# Side-chain changes in a minibinder against a Deinococcus DUF5946 protein

The target was a DUF5946 family protein from Deinococcus terrestris: MTPACPGCGLKLAHVDGIAPENYAASPACWATYGELTAYNMQRADPGFLHQLAVDAYAAQHDGPSSKAIATAFGLIGLYLTFEQGFNGREVQHAHAVLAGSRHDWPRLAAPPSRGAMTVADVMAALEGDERDDRLREWARQVWLAWSEQHAIVAGWLPDPQRLKRPSRWGPAHS

The starting design was a minibinder of 65 residues: SIKKVLEKNPYYEEAEKKAKEKAKNMTSEQIEAYGDSPGMRELFEGYSEKEIATLILLIFFPPLL

The two are predicted to dock like this:
């Protein structure tokens, strides 16, 4: 019997490897996410889809040993992507600004199911545009699974569009 | 390269400085957990353990630095 990943339910046989302590993830799920990470870094897409994968994975694999800030920032990234139209570089910028202003983030109650798709569904797609679309759909399903927390996440960001543009000039930008 | 992808972050120099400092607190066991998969091992080929710890933070946790 192959145990299900505690975060996403993925069932894959795994013989080697370990998963980071701070994710509720099976070693097989983590290894698959590692393959996705390596793929995205090699693809080097202009919108930086890796950021979306990081945010979806953190939200999908929230568990008792996870840091509250990691899950909170994952949810913020999903919110910015799907509700505010940010790409991964814009989310990366927003995360940097927010991390500089606040360090105490609440732990939100995770839904019992964290989405119908897993990183294995993403890796099953053909490389290129098809995998990009599958990654976006996976992340969207994770965001939808957290629907009971959407209002709280949105409330953390009363003016989200101020965060959209990376600052080329640093904090003193006019 | 992975550095070229990461450097497109407009706050990259600050993030790298913070990541290097925080990487000093990572144990070999923690580093292995993030990097011990076929794809991640290939991605990190040629980097020292200290460099890998910095990359892990830049890849997975840049806004949390």
């Amino acid at each position: 019997m192959t145990p299900a990943c505690p975060g996403c339910g993925l069932k894959l046989a795994h013989v080697d490897g370990i998963a980071p302590e701070n994710y509720a993830a099976s070693p097989a799920c983590w290894a698959t996410y590692g393959e996705l990470t390596a793929y995205n870094m090699q693809r080097a897409d202009p919108g930086f889809l890796h950021q979306l994968a990081v945010d979806a994975y953190a939200a999908q694999h929230d568990g008792p040993s996870s840091k509250a800030i990691a899950t909170a920032f994952g949810l913020i990234g999903l919110y910015l992507t799907f509700e505010q139209g940010f790409n991964g570089r814009e989310v990366q910028h927003a995360h940097a600004v927010l991390a500089g202003s606040r360090h105490d983030w609440p732990r939100l109650a995770a839904p019992p199911s964290r989405g119908a798709m897993t990183v294995a569904d993403v890796m099953a797609a053909l490389e290129g545009d098809e995998r990009d679309d599958r990654l976006r759909e996976w992340a969207r399903q994770v965001w939808l699974a957290w629907s009971e927390q959407h209002a709280i996440v949105a409330g953390w960001l009363p003016d989200p569009q101020r965060l959209k543009r990376p600052s080329r000039w640093g904090p003193a930008h006019s | 390269s992975i550095k070229k992808v990461l450097e497109k972050n407009p706050y990259y120099e600050e993030a790298e400085k913070k990541a290097k400092e925080k990487a000093k607190n990572m144990t070999s066991e923690q580093i292995e957990a993030y990097g011990d998969s076929p794809g991640m091992r290939e991605l990190f080929e040629g980097y020292s353990e200290k460099e890998i710890a910095t990359l892990i933070l830049l890849i997975f946790f840049p806004p949390l630095l």

All structures and binding outcomes here came from a computational model's assessment of predicted interfaces, and none was measured.

## The site

Binder Ala33 and Tyr34, in helix 3, lay against target Pro20 and Trp30, while helix 4 followed the target helix from Gly34 to Met41. From helix 5, binder Ile59 reached target Met41 and His50, and binder Phe60 met target Trp30, Tyr33 and Thr37. The binder's first helix and the following loop touched target Ala44, Phe48 and the stretch from Arg89 to Ala96, and its tail lay by target Ile69, Phe73 and His95.

Each step was compared with the incumbent, the best design up to that point.

## Step 1: F60I

Binder Phe60, whose ring rested against target Trp30, Tyr33 and Thr37, became isoleucine. The variant was predicted to bind far worse, and the starting design remained the incumbent.

Ile60 reached only Trp30, and a new contact between binder Pro62 and target Val54 did not compensate. This aromatic patch probably needed a broad ring that a shorter, branched side chain could not imitate.

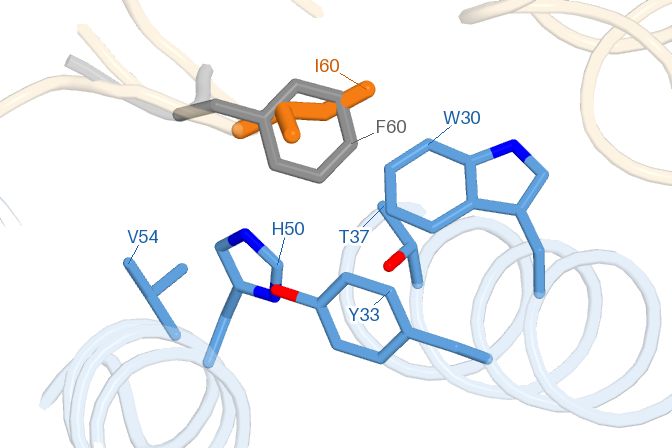
F60I, with the old side chain in gray, the new one in orange, and target residues including Trp30, Tyr33 and Thr37 in blue. These views use one predicted model apiece and draw its polar contacts as dashes; a bond that most other predictions lack is treated as absent in the text.

## Step 2: A33V

Valine replaced binder Ala33, which touched target Ile18 and Pro20 and made a backbone hydrogen bond to target Trp30. By the model, this design was more likely to bind, and it became the incumbent.

Val33 kept those interactions and added packing against target Ala19 and Trp30. Its extra methyl groups plausibly covered more of this nonpolar surface.

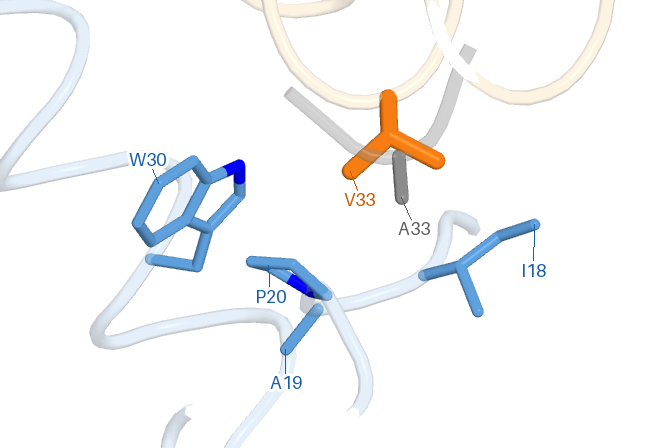
A33V beside target Ile18, Ala19, Pro20 and Trp30.

## Step 3: S37V

Binder Ser37, in the loop between helices 3 and 4, lay against target Ala31 and Glu35 and hydrogen-bonded to the latter. With valine there, predicted binding was far worse, so serine stayed.

The model could not place the variant reliably, leaving its contacts unknown. Valine lacks a hydroxyl and is bulkier, so it may have both removed the hydrogen bond and crowded the loop.

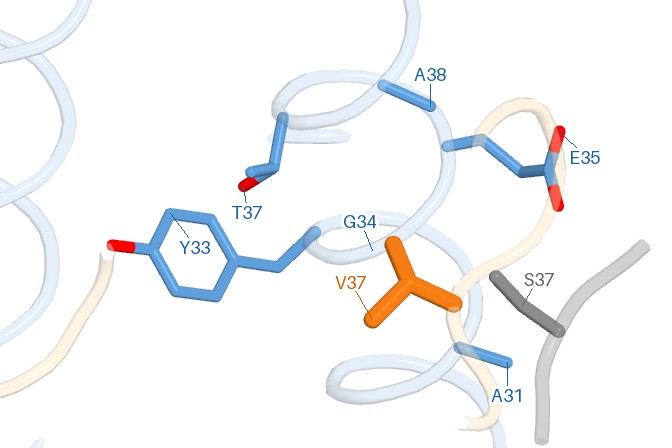
S37V laid onto the incumbent's pose, near target Ala31, Gly34 and Glu35.

## Step 4: D36I

At the end of helix 3, binder Asp36 only grazed target Gly17. Changing it to isoleucine gave a design predicted to bind better, which took over as the incumbent.

Ile36 settled against target Trp30 and Ala31, although binder Leu43 lost touch with target Ala38. The likely gain was the exchange of a little-used charge for a hydrophobic group beside the tryptophan ring.

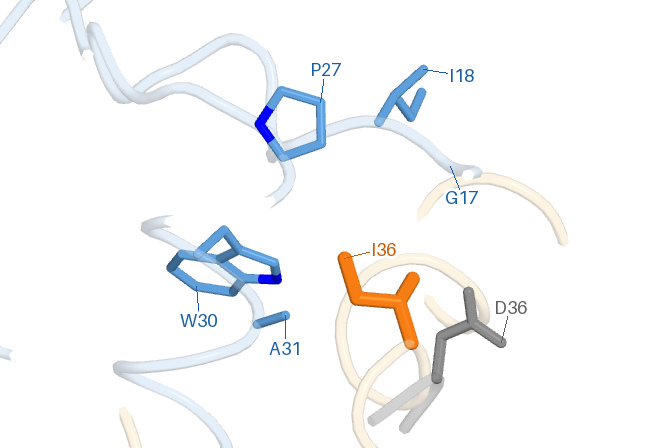
D36I with target Gly17, Pro27, Trp30 and Ala31.

## Step 5: K8E

Glutamate replaced binder Lys8, a helix 1 residue in marginal contact with target Arg89. The variant was about as likely to bind as the incumbent, by the model, and was not kept.

Glu8 formed a salt bridge with Arg89. Such pairs often yield little when exposed, because water already solvates both charges well, and that may have applied here.

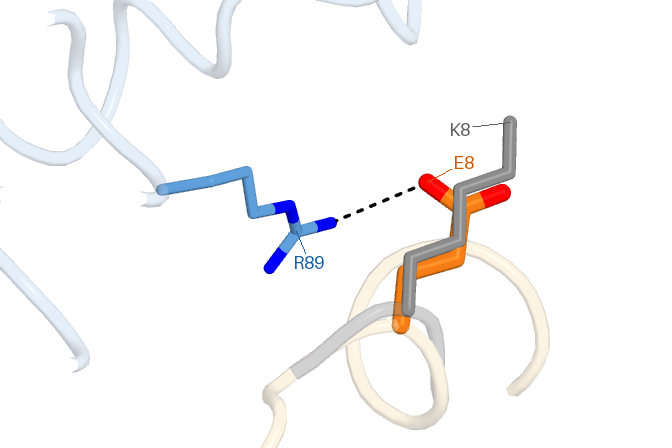
K8E next to target Arg89.

## Step 6: G39A

Binder Gly39, in helix 4, made a backbone hydrogen bond to target Glu35 and was changed to alanine. The model rated the result far less likely to bind, and glycine was retained.

No dependable bound arrangement emerged. Alanine usually suits a helix better than glycine, so a reasonable inference is that the two chains approached too closely here to admit even a methyl group.

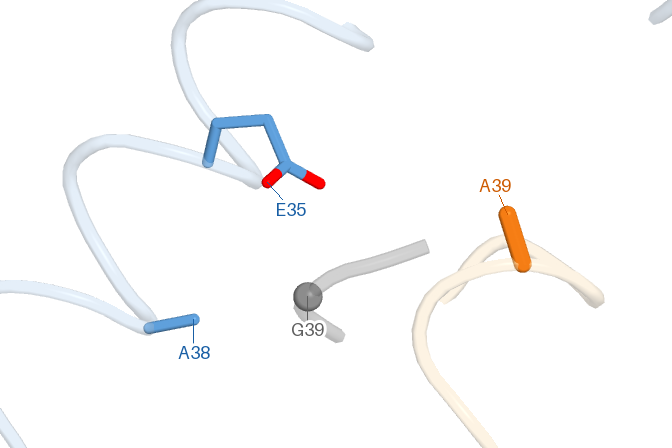
G39A superimposed on the incumbent's pose, with target Glu35 and Ala38.

## Step 7: K8Y

Binder Lys8, still just brushing target Arg89, became tyrosine. This design was predicted to bind worse and was set aside.

Tyr8 leaned on Arg89, but binder Ile2 lost its contact with target Met41. Accommodating the ring may have nudged helix 1, gaining one contact at the expense of a more useful one.

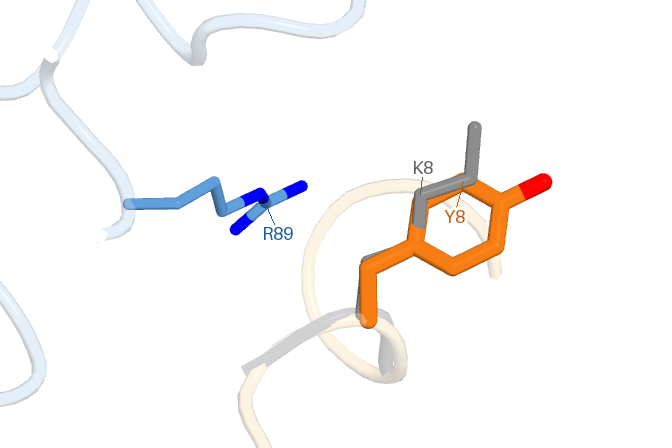
K8Y next to target Arg89.

## Step 8: Y11D/L64Y

Two binder loop residues changed together. Tyr11, which hydrogen-bonded to target His93 and lay against His93, Ala96 and Pro171, became aspartate. Leu64, which had no persistent target contact in the incumbent, became tyrosine. The pair was predicted to bind better, and both changes entered the incumbent.

Asp11 preserved the hydrogen bond to His93 and the contact with Ala96. Tyr64 spread across target Phe73, His95, Ala96 and Ala99, while binder Pro63 lost contact with His95. The new ring may have anchored the tail while aspartate maintained the polar link, but neither change was tested alone, so the credit could not be divided.

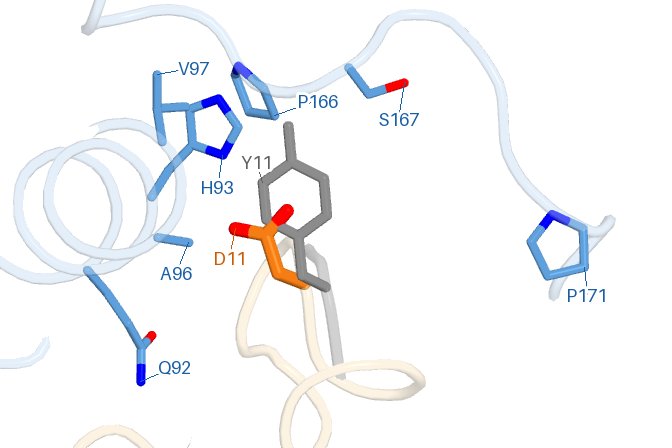
Y11D among target residues including His93, Ala96 and Pro171.

## Step 9: I59D

Aspartate replaced binder Ile59, which sat against target Met41 and His50 and made a backbone hydrogen bond to His50. Binding became far less likely, by the model, and the incumbent stood.

The prediction gave no trustworthy complex. Burying a carboxylate beside methionine would probably cost its hydration as well as the hydrophobic contact that isoleucine supplied.

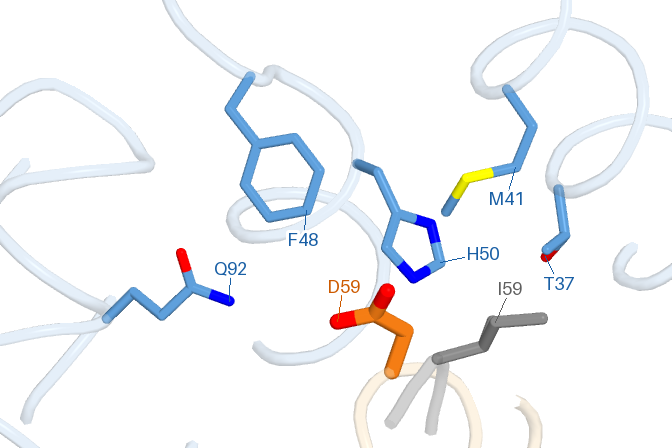
I59D laid onto the incumbent's pose, near target Met41, Phe48 and His50.

## Step 10: V33A

Binder Val33, in contact with target Ile18, Ala19, Pro20 and Trp30, was returned to alanine. Predicted binding was essentially unchanged, and the incumbent kept valine.

Ala33 retained the Pro20 contact and the backbone hydrogen bond to Trp30. Binder Tyr34 and Leu43 gained contacts with target Pro20 and Ala38, respectively, while binder Leu65 lost target Ile69. Neighbors may have compensated for the smaller residue, which suggests that valine's earlier advantage depended on the surrounding sequence.

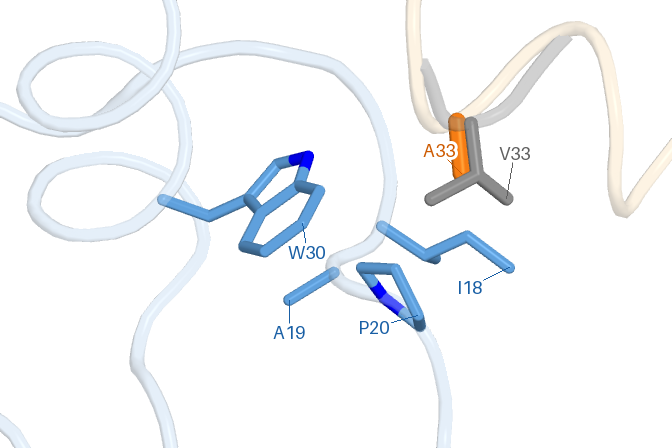
V33A beside target Ile18, Ala19, Pro20 and Trp30.

## Step 11: E13D

Binder Glu13, in helix 2, had no lasting contact with the target and was shortened to aspartate. The model found the variant neither more nor less likely to bind, so Glu13 stayed.

Asp13 was equally unengaged, and binder Leu65 lost contact with target Ile69. Keeping the same charge outside the contact surface presumably disturbed little that mattered.

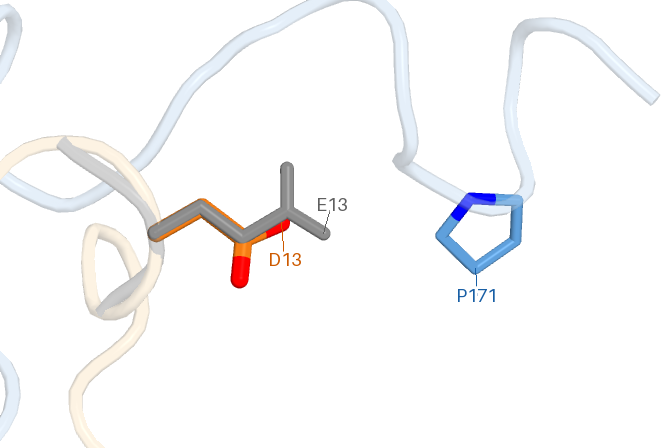
E13D with target Pro171.

## Step 12: Y64W

Tryptophan replaced binder Tyr64, which covered target Phe73, His95, Ala96 and Ala99. The two designs were predicted to bind about equally well, and tyrosine remained.

Trp64 touched only Phe73 and His95, and binder Val5 lost contact with target Met41. Either aromatic residue appeared acceptable, with no benefit from the larger ring.

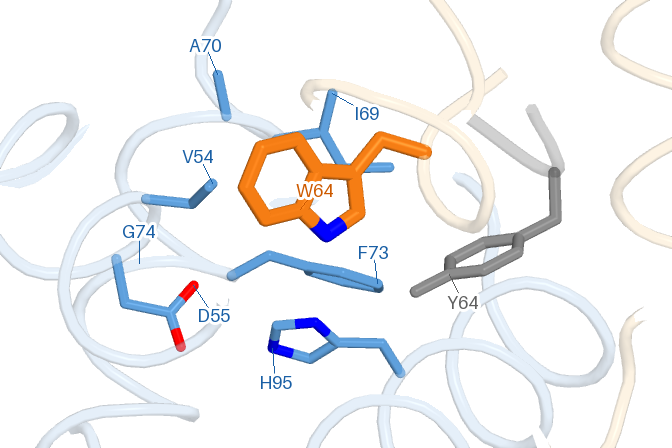
Y64W, with the old binder laid onto the new pose, near target Ile69, Phe73 and His95.

## Step 13: I36L

Binder Ile36, by then nestled against target Pro27, Trp30 and Ala31, became its isomer leucine. This made no clear difference to predicted binding, and isoleucine was kept.

Leu36 merely skimmed target Asp16, Gly17 and Ile18, and binder Val5 lost target Met41. The contacts did not explain the tie. Part of the earlier D36I gain may therefore have come from removing aspartate, apart from any particular fit of isoleucine.

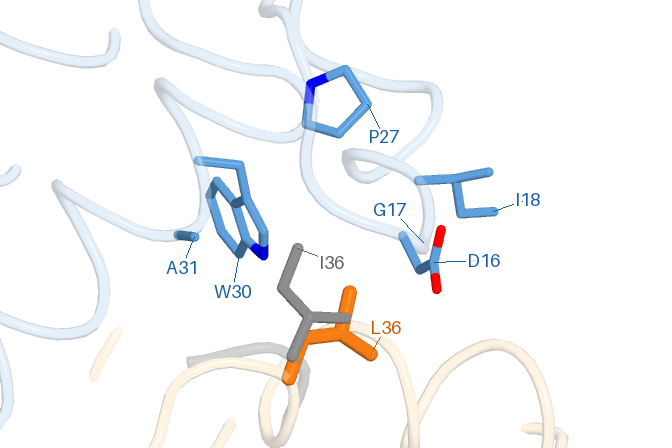
I36L with target Asp16, Gly17, Ile18, Pro27, Trp30 and Ala31.

## Step 14: L43Q

In helix 4, binder Leu43 rested on target Met41. Glutamine in its place made the design far less likely to bind, by the model, and the change was dropped.

The variant's position on the target was uncertain. Glutamine is close to leucine in size, so polarity was the likelier problem, perhaps weakening the hydrophobic cluster around Met41 or the binder's own packing.

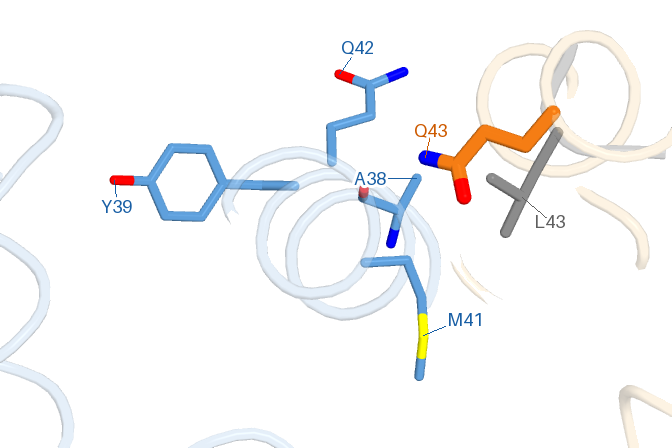
L43Q superimposed on the incumbent's pose, near target Ala38, Met41 and Gln42.

## Step 15: I2V

Binder Ile2, which touched target Met41 from helix 1, was trimmed to valine. Predicted binding stayed about level, leaving the incumbent in place.

Val2 still reached Met41, so the additional carbon of isoleucine was apparently dispensable.

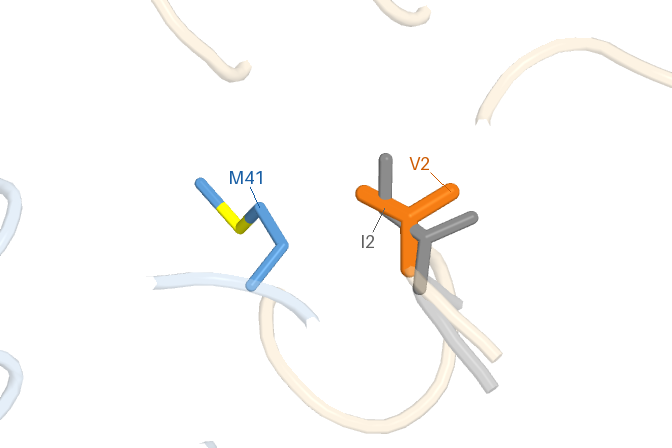
I2V next to target Met41.

## Step 16: I36R/I59L

Arginine replaced binder Ile36, which lay against target Pro27, Trp30 and Ala31, and leucine replaced binder Ile59, which met target Met41 and His50. The combination was predicted to bind far worse, and neither change was carried forward.

The binder shifted on the target. Arg36 found no stable partner, and Leu59 kept Met41 and the backbone hydrogen bond to His50 but no longer packed against that histidine. Binder Val33, Ser37 and Tyr64 lost packing with target Trp30, Glu35 and Ala99, respectively. A long charged residue by a nonpolar patch, altered branching at position 59, or both could have been responsible.

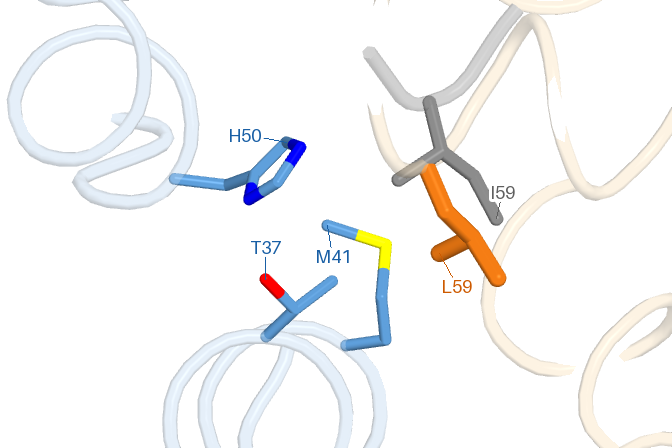
I59L with target Thr37, Met41 and His50.

## The final design: Y11D/A33V/D36I/L64Y

The best design was the incumbent from step 8, predicted to bind far better than the start, with a confidently modelled interface.

Its sequence was: SIKKVLEKNPDYEEAEKKAKEKAKNMTSEQIEVYGISPGMRELFEGYSEKEIATLILLIFFPPYL

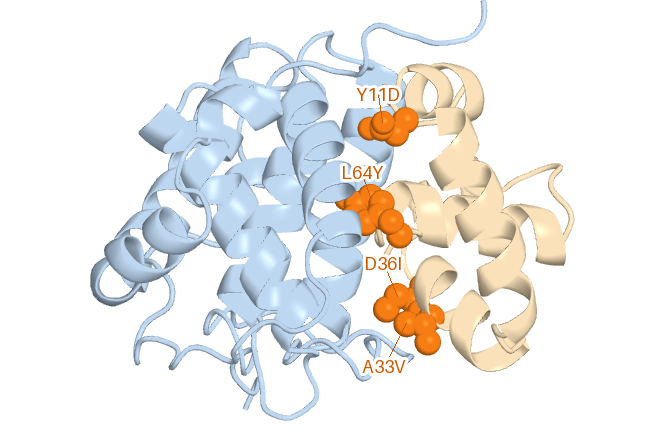
The whole final complex, with the target in pale blue, the binder in pale orange and the side chains changed by Y11D/A33V/D36I/L64Y as orange spheres.

## What this target wanted from a binder

The predictions favored hydrophobic cover around target Trp30 and Met41. Near Trp30, that meant the aromatic ring of binder Phe60, isoleucine or leucine at position 36, and a small nonpolar residue at 33, where valine helped early but alanine later matched it. Near Met41, binder Leu43 and Ile59 were strongly preferred to the polar or charged replacements tried, while position 2 accepted isoleucine or valine.

Beside target Glu35, the predictions favored small residues, namely binder Ser37 and Gly39. Along the target helix bearing His93 and Ala96, they favored binder Asp11 together with tyrosine or tryptophan at 64, a benefit established only for the combination.

The changes to avoid, by the model, were added bulk at binder positions 37 and 39, loss of the ring at 60, polarity or charge at 43 and 59, tyrosine at 8, and the I36R/I59L pair. A new salt bridge to target Arg89 brought no predicted gain, whereas every favored step put more nonpolar or aromatic surface against the target while preserving the central residues.